Q: The target is a response regulator from Nostocales, possibly a single domain of it, with this sequence: MKKQNLERPRILIADDEENYRNLLTLILDNQGWKVSQASNGKEAIEKVLSLQPDLLILDYRMPGLTGAQVYRYLQLNGINLPVVLVSSEFELQKLASSLGIVHFLNKPFDIQDLLTMIQSAYDNFLIKQ

The starting minibinder is: NEEEEEEEEEREELLKEIEELIEEVKKYMRSGDSEILLIYSGLELLRERARKGKGDIKNLRKILDYLAKMFEEYKEAKSQ

Structure prediction before any mutation:
């Protein structure tokens, strides 16, 4: 059975910077997403499990668990969803490759590039279903 | 009709405010700070949507107000 429902797709923003989360929430809500936030890696895992979002924006550097640790946890528990990795890390491309993540952006980034990356990650995931 | 004229006037006013804020933000762009680049990128997105008549004006105004607030906080931090 296809998942062709009419509900707004859910996105979880996992990032420890409040202004960043709040701004993106306003923008993504305007783009048709139902947005939830997590301010640390533990909260990110808890909300992926409880809310089952359709896409995760995952910051690498968060208090407690890093984005890499969050992603590894999700993989080990068989939880599959599209992920866009964001970071100010110098070698983000190598980090993303080591995790098998193909959608990533260095901070600072153009918000339009993020929106494009989100759509690409979401569409690619739907095709592979 | 009167509703269409009011909405068009609101959109024109919104676009003017966005463009004015963009010009102020540009003065800080050489810093390369991530906060100012984020603010600028958000304003460019807003300008595009306002110009194309896309999006609910109330929602675009909420985003603008938040960007303006972020910019004021940024300026206060730089003035210390």
């Amino acid at each position: 059975m296809k998942k062709q429902n009419l509900e707004r797709p859910r996105i979880l923003i996992a990032d420890d910077e409040e202004n960043y989360r709040n701004l993106l929430t306003l923008i993504l809500d305007n783009q048709g997403w139902k947005v939830s936030q997590a301010s640390n890696g533990k909260e990110a895992i808890e909300k992926v499990l409880s809310l089952q979002p359709d896409l995760l924006i995952l910051d690498y550097r968060m208090p407690g668990l890093t984005g890499a640790q969050v992603y590894r946890y999700l993989q080990l528990n068989g939880i599959n969803l599209p992920v866009v990795l964001v970071s100010s890390e110098f070698e983000l491309q190598k980090l993303a490759s080591s995790l098998g993540i193909v959608h990533f952006l260095n901070k600072p980034f153009d918000i339009q590039d993020l929106l494009t990356m989100i759509q690409s990650a979401y569409d690619n995931f739907l095709i592979k279903q | 009709n009167e509703e269409e004229e009011e909405e068009e006037e609101e959109r024109e006013e919104l676009l003017k405010e966005i463009e004015e804020l963009i010009e102020e933000v540009k003065k800080y762009m050489r810093s390369g700070d991530s906060e100012i680049l984020l603010i600028y990128s958000g304003l460019e997105l807003l300008r595009e949507r306002a110009r194309k008549g896309k999006g609910d004006i109330k929602n675009l105004r909420k985003i603008l107000d938040y960007l303006a607030k972020m910019f004021e906080e940024y300026k206060e931090a730089k003035s210390q």

All structures and binding effects discussed here are computed rather than measured.

What does S41V, in the binder's second helix, do?

A: The predicted effect is strongly negative. In the starting design, S41 lies against the target's D110 and I111, hydrogen bonding to D110 and to the backbone of I111. Valine has no hydroxyl to make those bonds, which may be why the variant cannot be placed reliably on the target. The starting design remains the incumbent.

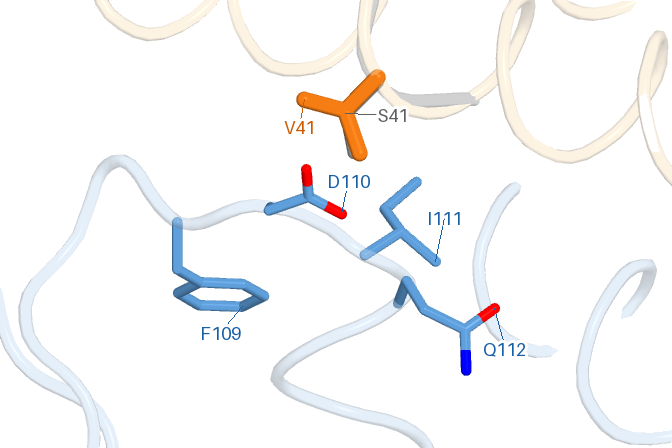
S41V overlaid on the earlier pose near target F109, D110, I111 and Q112, with the old side chain gray, the new one orange and target residues blue. The close-ups each come from a single predicted structure, whose polar contacts are dashed; a bond that most other predictions lack is treated as absent in the text.

Q: How does I57L, in the third helix, fare?

A: It is predicted to bind worse and is dropped. Neither side chain keeps steady contact with the target. Elsewhere, binder S41 loses its packing against target D110, and binder M70 no longer meets target L23. The changed branching might shift the binder's helices, but the contacts do not establish a cause.

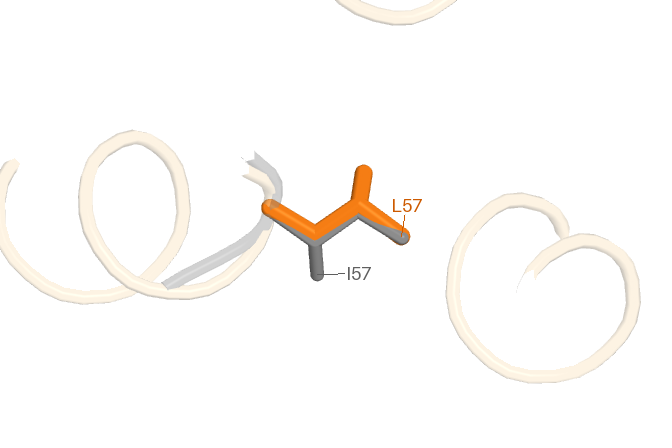
I57L, with the old binder overlaid on the new pose and no target residue near enough to draw.

Q: What about E48R, in the second helix?

A: The calculation strongly favors it, and it becomes the incumbent. E48 has no lasting contact with the target, whereas arginine just reaches the target's D110 and Q112. Next door, binder R49 gains contact with target Q31, although binder S41 loses its packing against D110. Such light contacts hardly explain so large a gain. Replacing a negative charge with a positive one near the acidic D110 plausibly contributes.

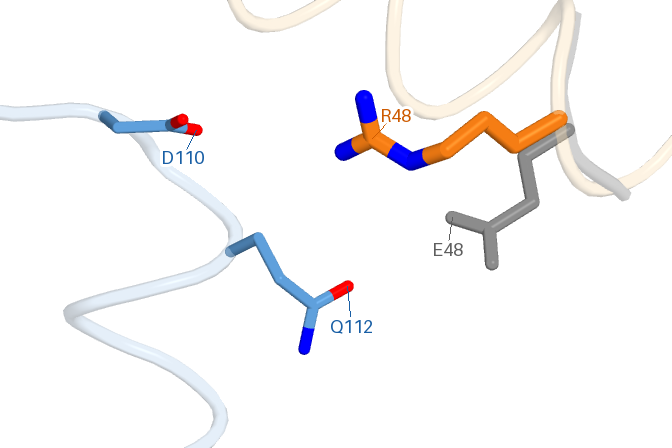
E48R beside target D110 and Q112.

Q: With R48 in place, what comes of E35S together with K62V?

A: The predicted effect is about neutral, so neither is kept. In the second helix, serine gives up the faint contact that E35 makes with target N19. In the third, valine settles against target L26, which K62 only grazes. That nonpolar pairing looks reasonable, but the mutations could either be minor or offset each other.

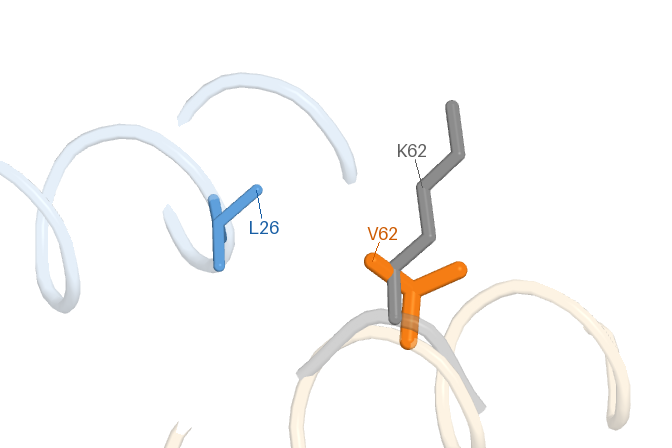
K62V beside target L26.

Q: And S41L?

A: This variant is far inferior by the score, and the incumbent stands. The hydrogen bonds from binder S41 to target D110 and the I111 backbone are impossible for leucine, and no dependable binding pose emerges. As with valine, a purely hydrocarbon side chain seems a poor partner for these polar groups.

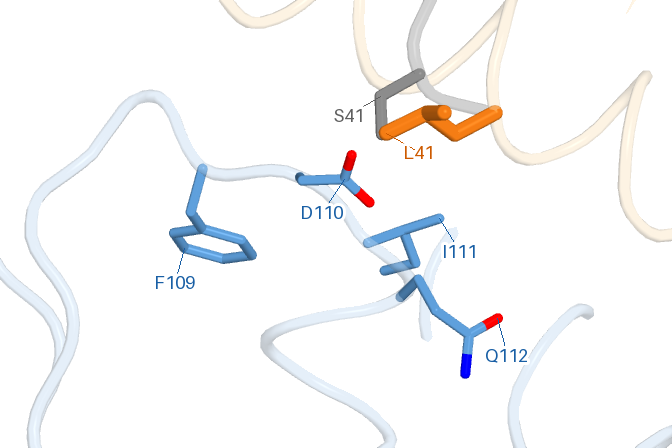
S41L among target F109, D110, I111 and Q112.

Q: What happens when S41T is combined with R49W, also in the second helix?

A: The pair is predicted to stabilize the complex, and both are carried forward. Threonine preserves serine's hydrogen bonds to target D110 and the I111 backbone, and it packs against D110 as well as I111. Tryptophan gives up the hydrogen bond from binder R49 to target N30, but lies against both N30 and Q31, where a broad ring can cover flat amide groups. Either mutation, or both, could supply the gain.

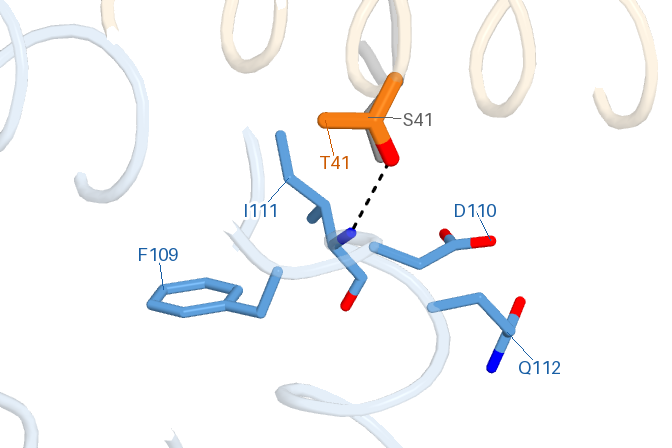
S41T among target F109, D110, I111 and Q112.

Q: How does D56S, in the loop between the second and third helices, compare with this incumbent?

A: Predicted binding is essentially unchanged, and D56 stays. Aspartate and serine both only brush target N30, so the charge at this peripheral position appears to matter little.

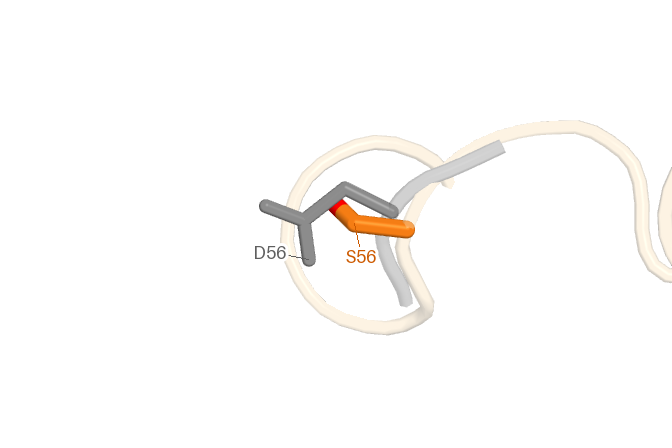
D56S, with no target residue near enough to draw.

Q: What is the outcome of I63Y with Y66N, both in the third helix?

A: They are predicted to destabilize the complex severely and are discarded. In the incumbent, I63 rests on the target's L26 and I27. Binder Y66 spreads across target N19, N22, L23 and L26, hydrogen bonding to the asparagines. The variant has no trustworthy pose, so its contacts are unknown. Tyrosine may be too bulky at 63, and asparagine too short to replace the ring at 66, but their effects cannot be separated.

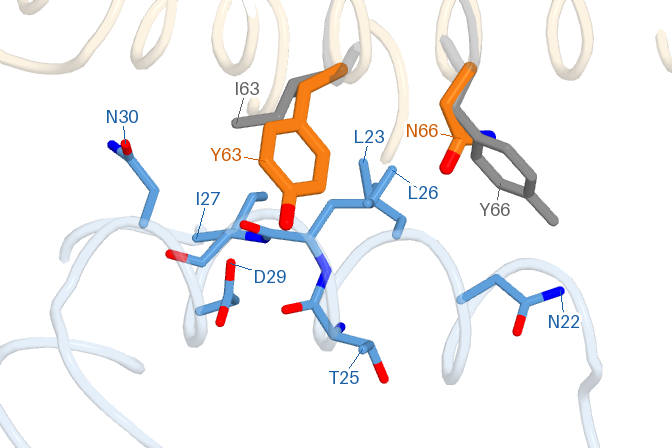
I63Y and Y66N overlaid on the earlier pose, near target N22, L23, L26, I27 and N30.

Q: What does W49N do?

A: The calculation disfavors it, so tryptophan stays. Binder W49 covers target N30 and Q31, while the smaller asparagine scarcely reaches them. Binder I63 picks up contact with N30, evidently without making up the loss. This suggests that a large surface helps at 49, though it does not show how tryptophan alone compares with the original arginine.

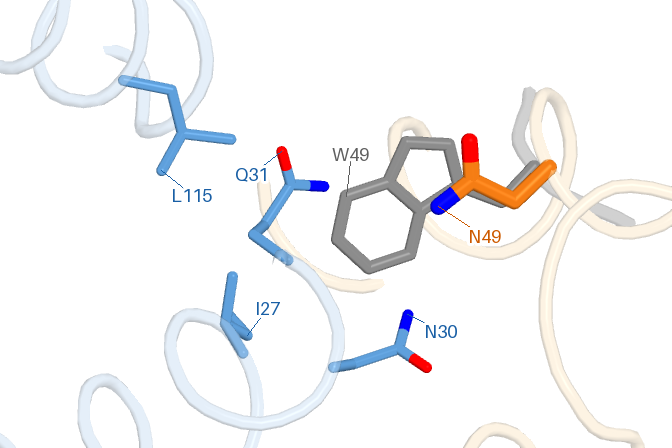
W49N near target I27, N30, Q31 and L115.

Q: And L37M with L38Y, in the second helix?

A: The score is about level, and the incumbent holds. Methionine lies against target P108 just as leucine does. Tyrosine at 38 keeps the contacts with target Y20 and I111, loses L23, and adds P108 and F109. Meanwhile binder I63 gains target N30, but binder T41 loses its hydrogen bond to D110 and its packing against I111. This hydrophobic patch seems to accept larger side chains, with contacts traded for no net benefit.

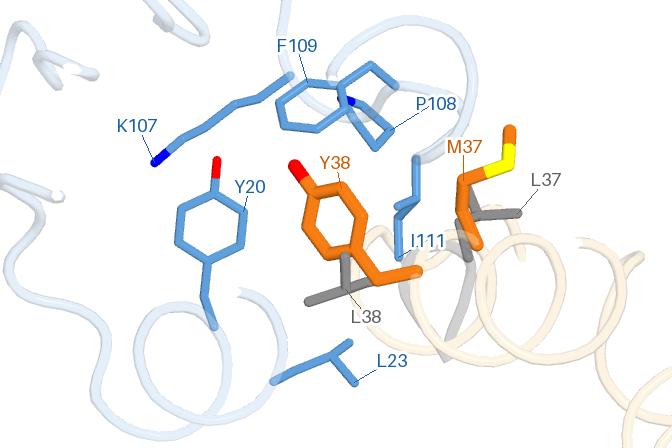
L37M and L38Y near target Y20, L23, P108, F109 and I111.

Q: How do L60K and E73L, in the third helix, fare together?

A: The variant is predicted to bind much worse and is set aside. Binder L60 lightly touches target N30, and E73 hydrogen bonds to target N19. Neither replacement holds a steady contact, although binder I63 gains one with N30. Leucine cannot make the bond to N19, and lysine might disturb the binder's own packing around position 60. The loss cannot be assigned to either alone.

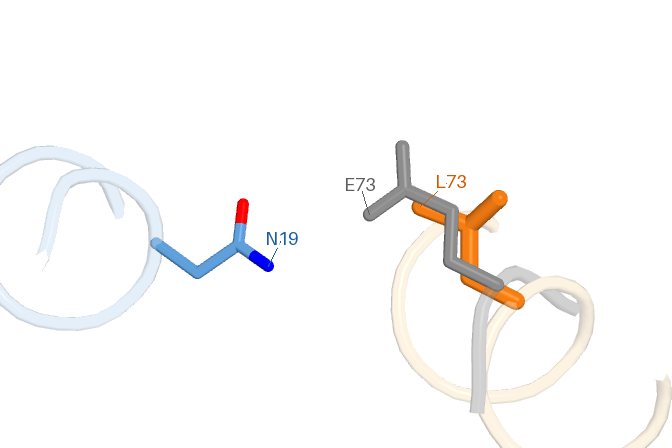
E73L near target N19.

Q: What about N59L, in the same helix?

A: Its predicted effect is sharply negative, so N59 is retained. The asparagine makes only glancing contact with target N30, yet with leucine the complex has no reliable arrangement. That small contact does not explain the result. One possibility is that a polar side chain suits this spot near the start of the helix.

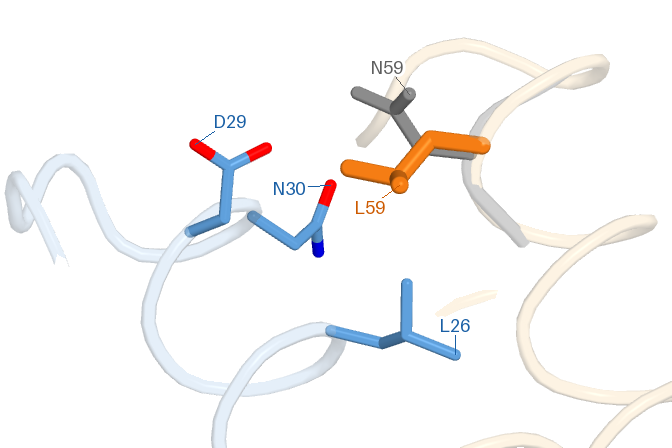
N59L overlaid on the earlier pose, near target L26, D29 and N30.

Q: What does T41L do in the incumbent?

A: It is inferior by the score, and threonine stays. This time leucine is modelled against target D110 and I111, but the hydrogen bonds to D110 and the I111 backbone are gone. Binder L38 also loses target I111, while binder N59 gains target N30. Valine and leucine both fall short at 41, and valine is close to threonine in shape, so the hydroxyl is probably what this site needs.

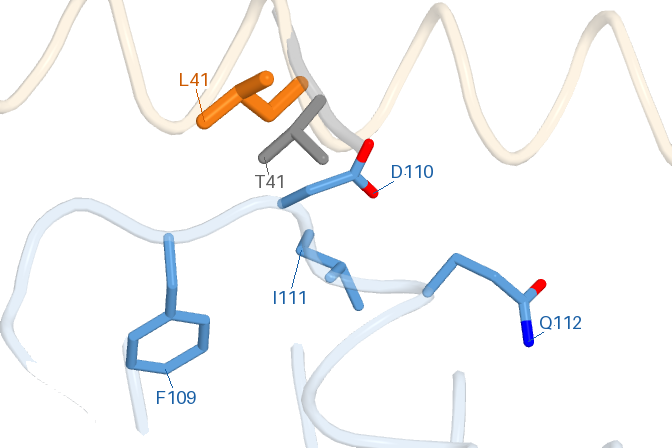
T41L among target F109, D110, I111 and Q112.

Q: How does L45V, in the second helix, turn out?

A: The calculation has no clear preference, and L45 is kept. Leucine contacts the target's I27, I111 and L115. The shorter valine holds on to I111 and L115 but exchanges I27 for Q112. Binder R48 gains a hydrogen bond to target Q112, while binder T41 loses its bond to D110 and its packing against I111. These changes may roughly cancel.

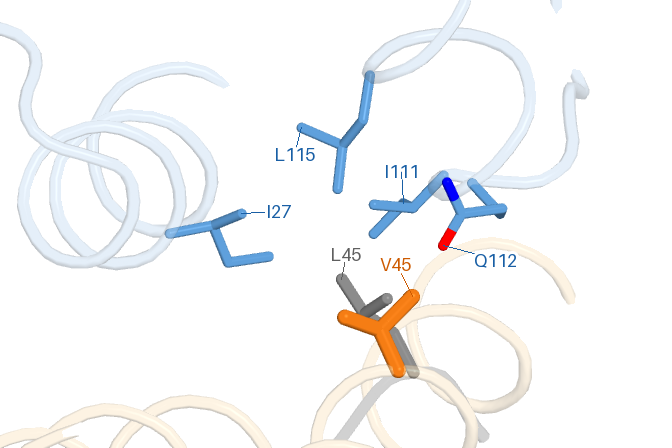
L45V among target I27, I111, Q112 and L115.

Q: And S34A, near the start of that helix?

A: It makes no appreciable difference to predicted binding and is not adopted. Serine and alanine each just skim target P108. Unlike the hydroxyl at binder position 41, this one forms no hydrogen bond with the target and appears dispensable.

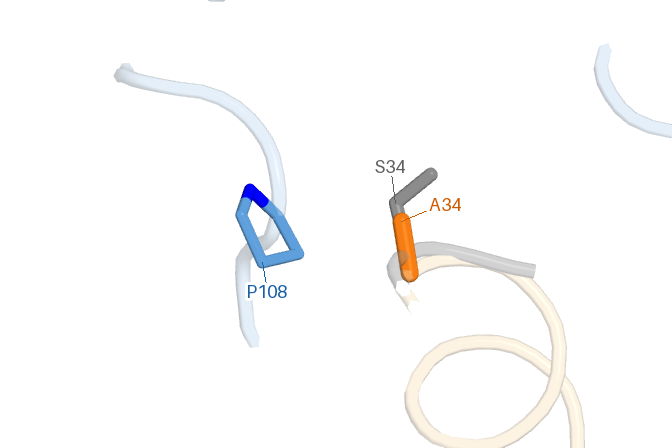
S34A beside target P108.

Q: What comes of I63Q with E73R, in the third helix?

A: The pair is heavily disfavored by the calculation, and the incumbent is unchanged. Binder I63 normally meets target L26 and I27, and binder E73 bonds to target N19. The variant yields no credible pose. Glutamine would put a polar amide on a hydrophobic patch, and arginine reverses the charge at 73. Every variant altering either position fares badly, but each carries another mutation, so neither position's role is isolated.

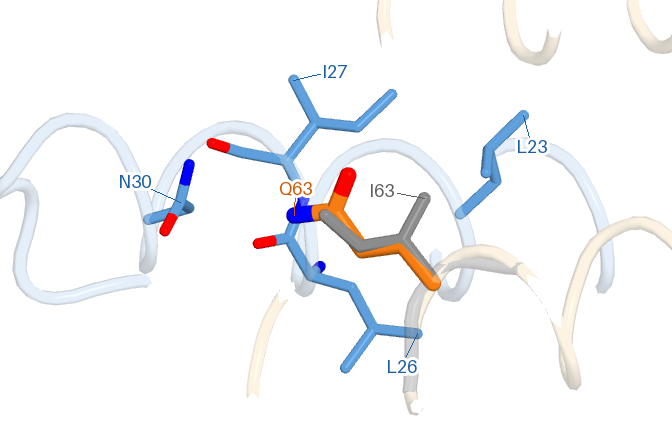
I63Q overlaid on the earlier pose, near target L23, L26, I27 and N30.

Q: Which design is best overall?

A: The one carrying S41T, E48R and R49W. It is predicted to bind far better than the start, and its interface is modelled with confidence. Its sequence is: NEEEEEEEEEREELLKEIEELIEEVKKYMRSGDSEILLIYTGLELLRRWARKGKGDIKNLRKILDYLAKMFEEYKEAKSQ

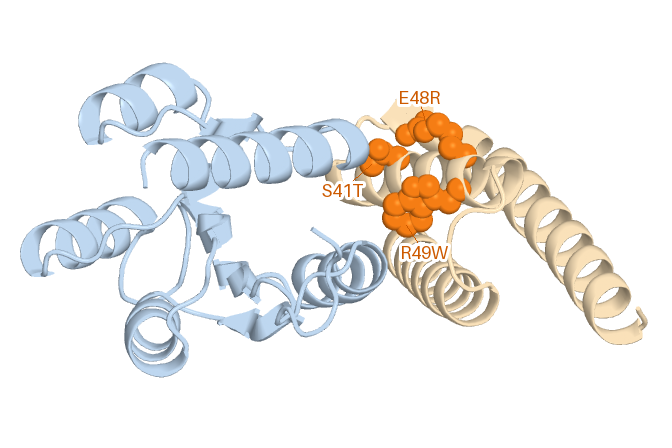
The whole final complex, with the target pale blue, the binder pale orange and the side chains that differ from the start as orange spheres.

Q: What does this target want from a binder?

A: The predictions favor hydrophobic contact along two binder helices, supported by well-placed polar groups. On the second helix, L37, L38 and L45 cover the target's P108, Y20, L23, I27, I111 and L115, with some latitude in side-chain size. Position 41 does best with a small hydroxyl-bearing residue facing target D110 and the I111 backbone. Arginine is much preferred to glutamate at 48, near D110, and tryptophan is preferred to asparagine at 49, over target N30 and Q31.

On the third helix, binder I63, L67 and M70 supply nonpolar contact with the target's L23, L26 and I27. Binder Y66 combines ring packing with hydrogen bonds to target N19 and N22, and binder E73 also bonds to N19. These residues look worth preserving, though L67 and M70 are untested and the others change only in pairs.

The predictions argue against valine or leucine at 41, and against the paired replacements involving 60, 63, 66 and 73. They also disfavor leucine at 57 or 59, so a binder position with little target contact is not necessarily free to change.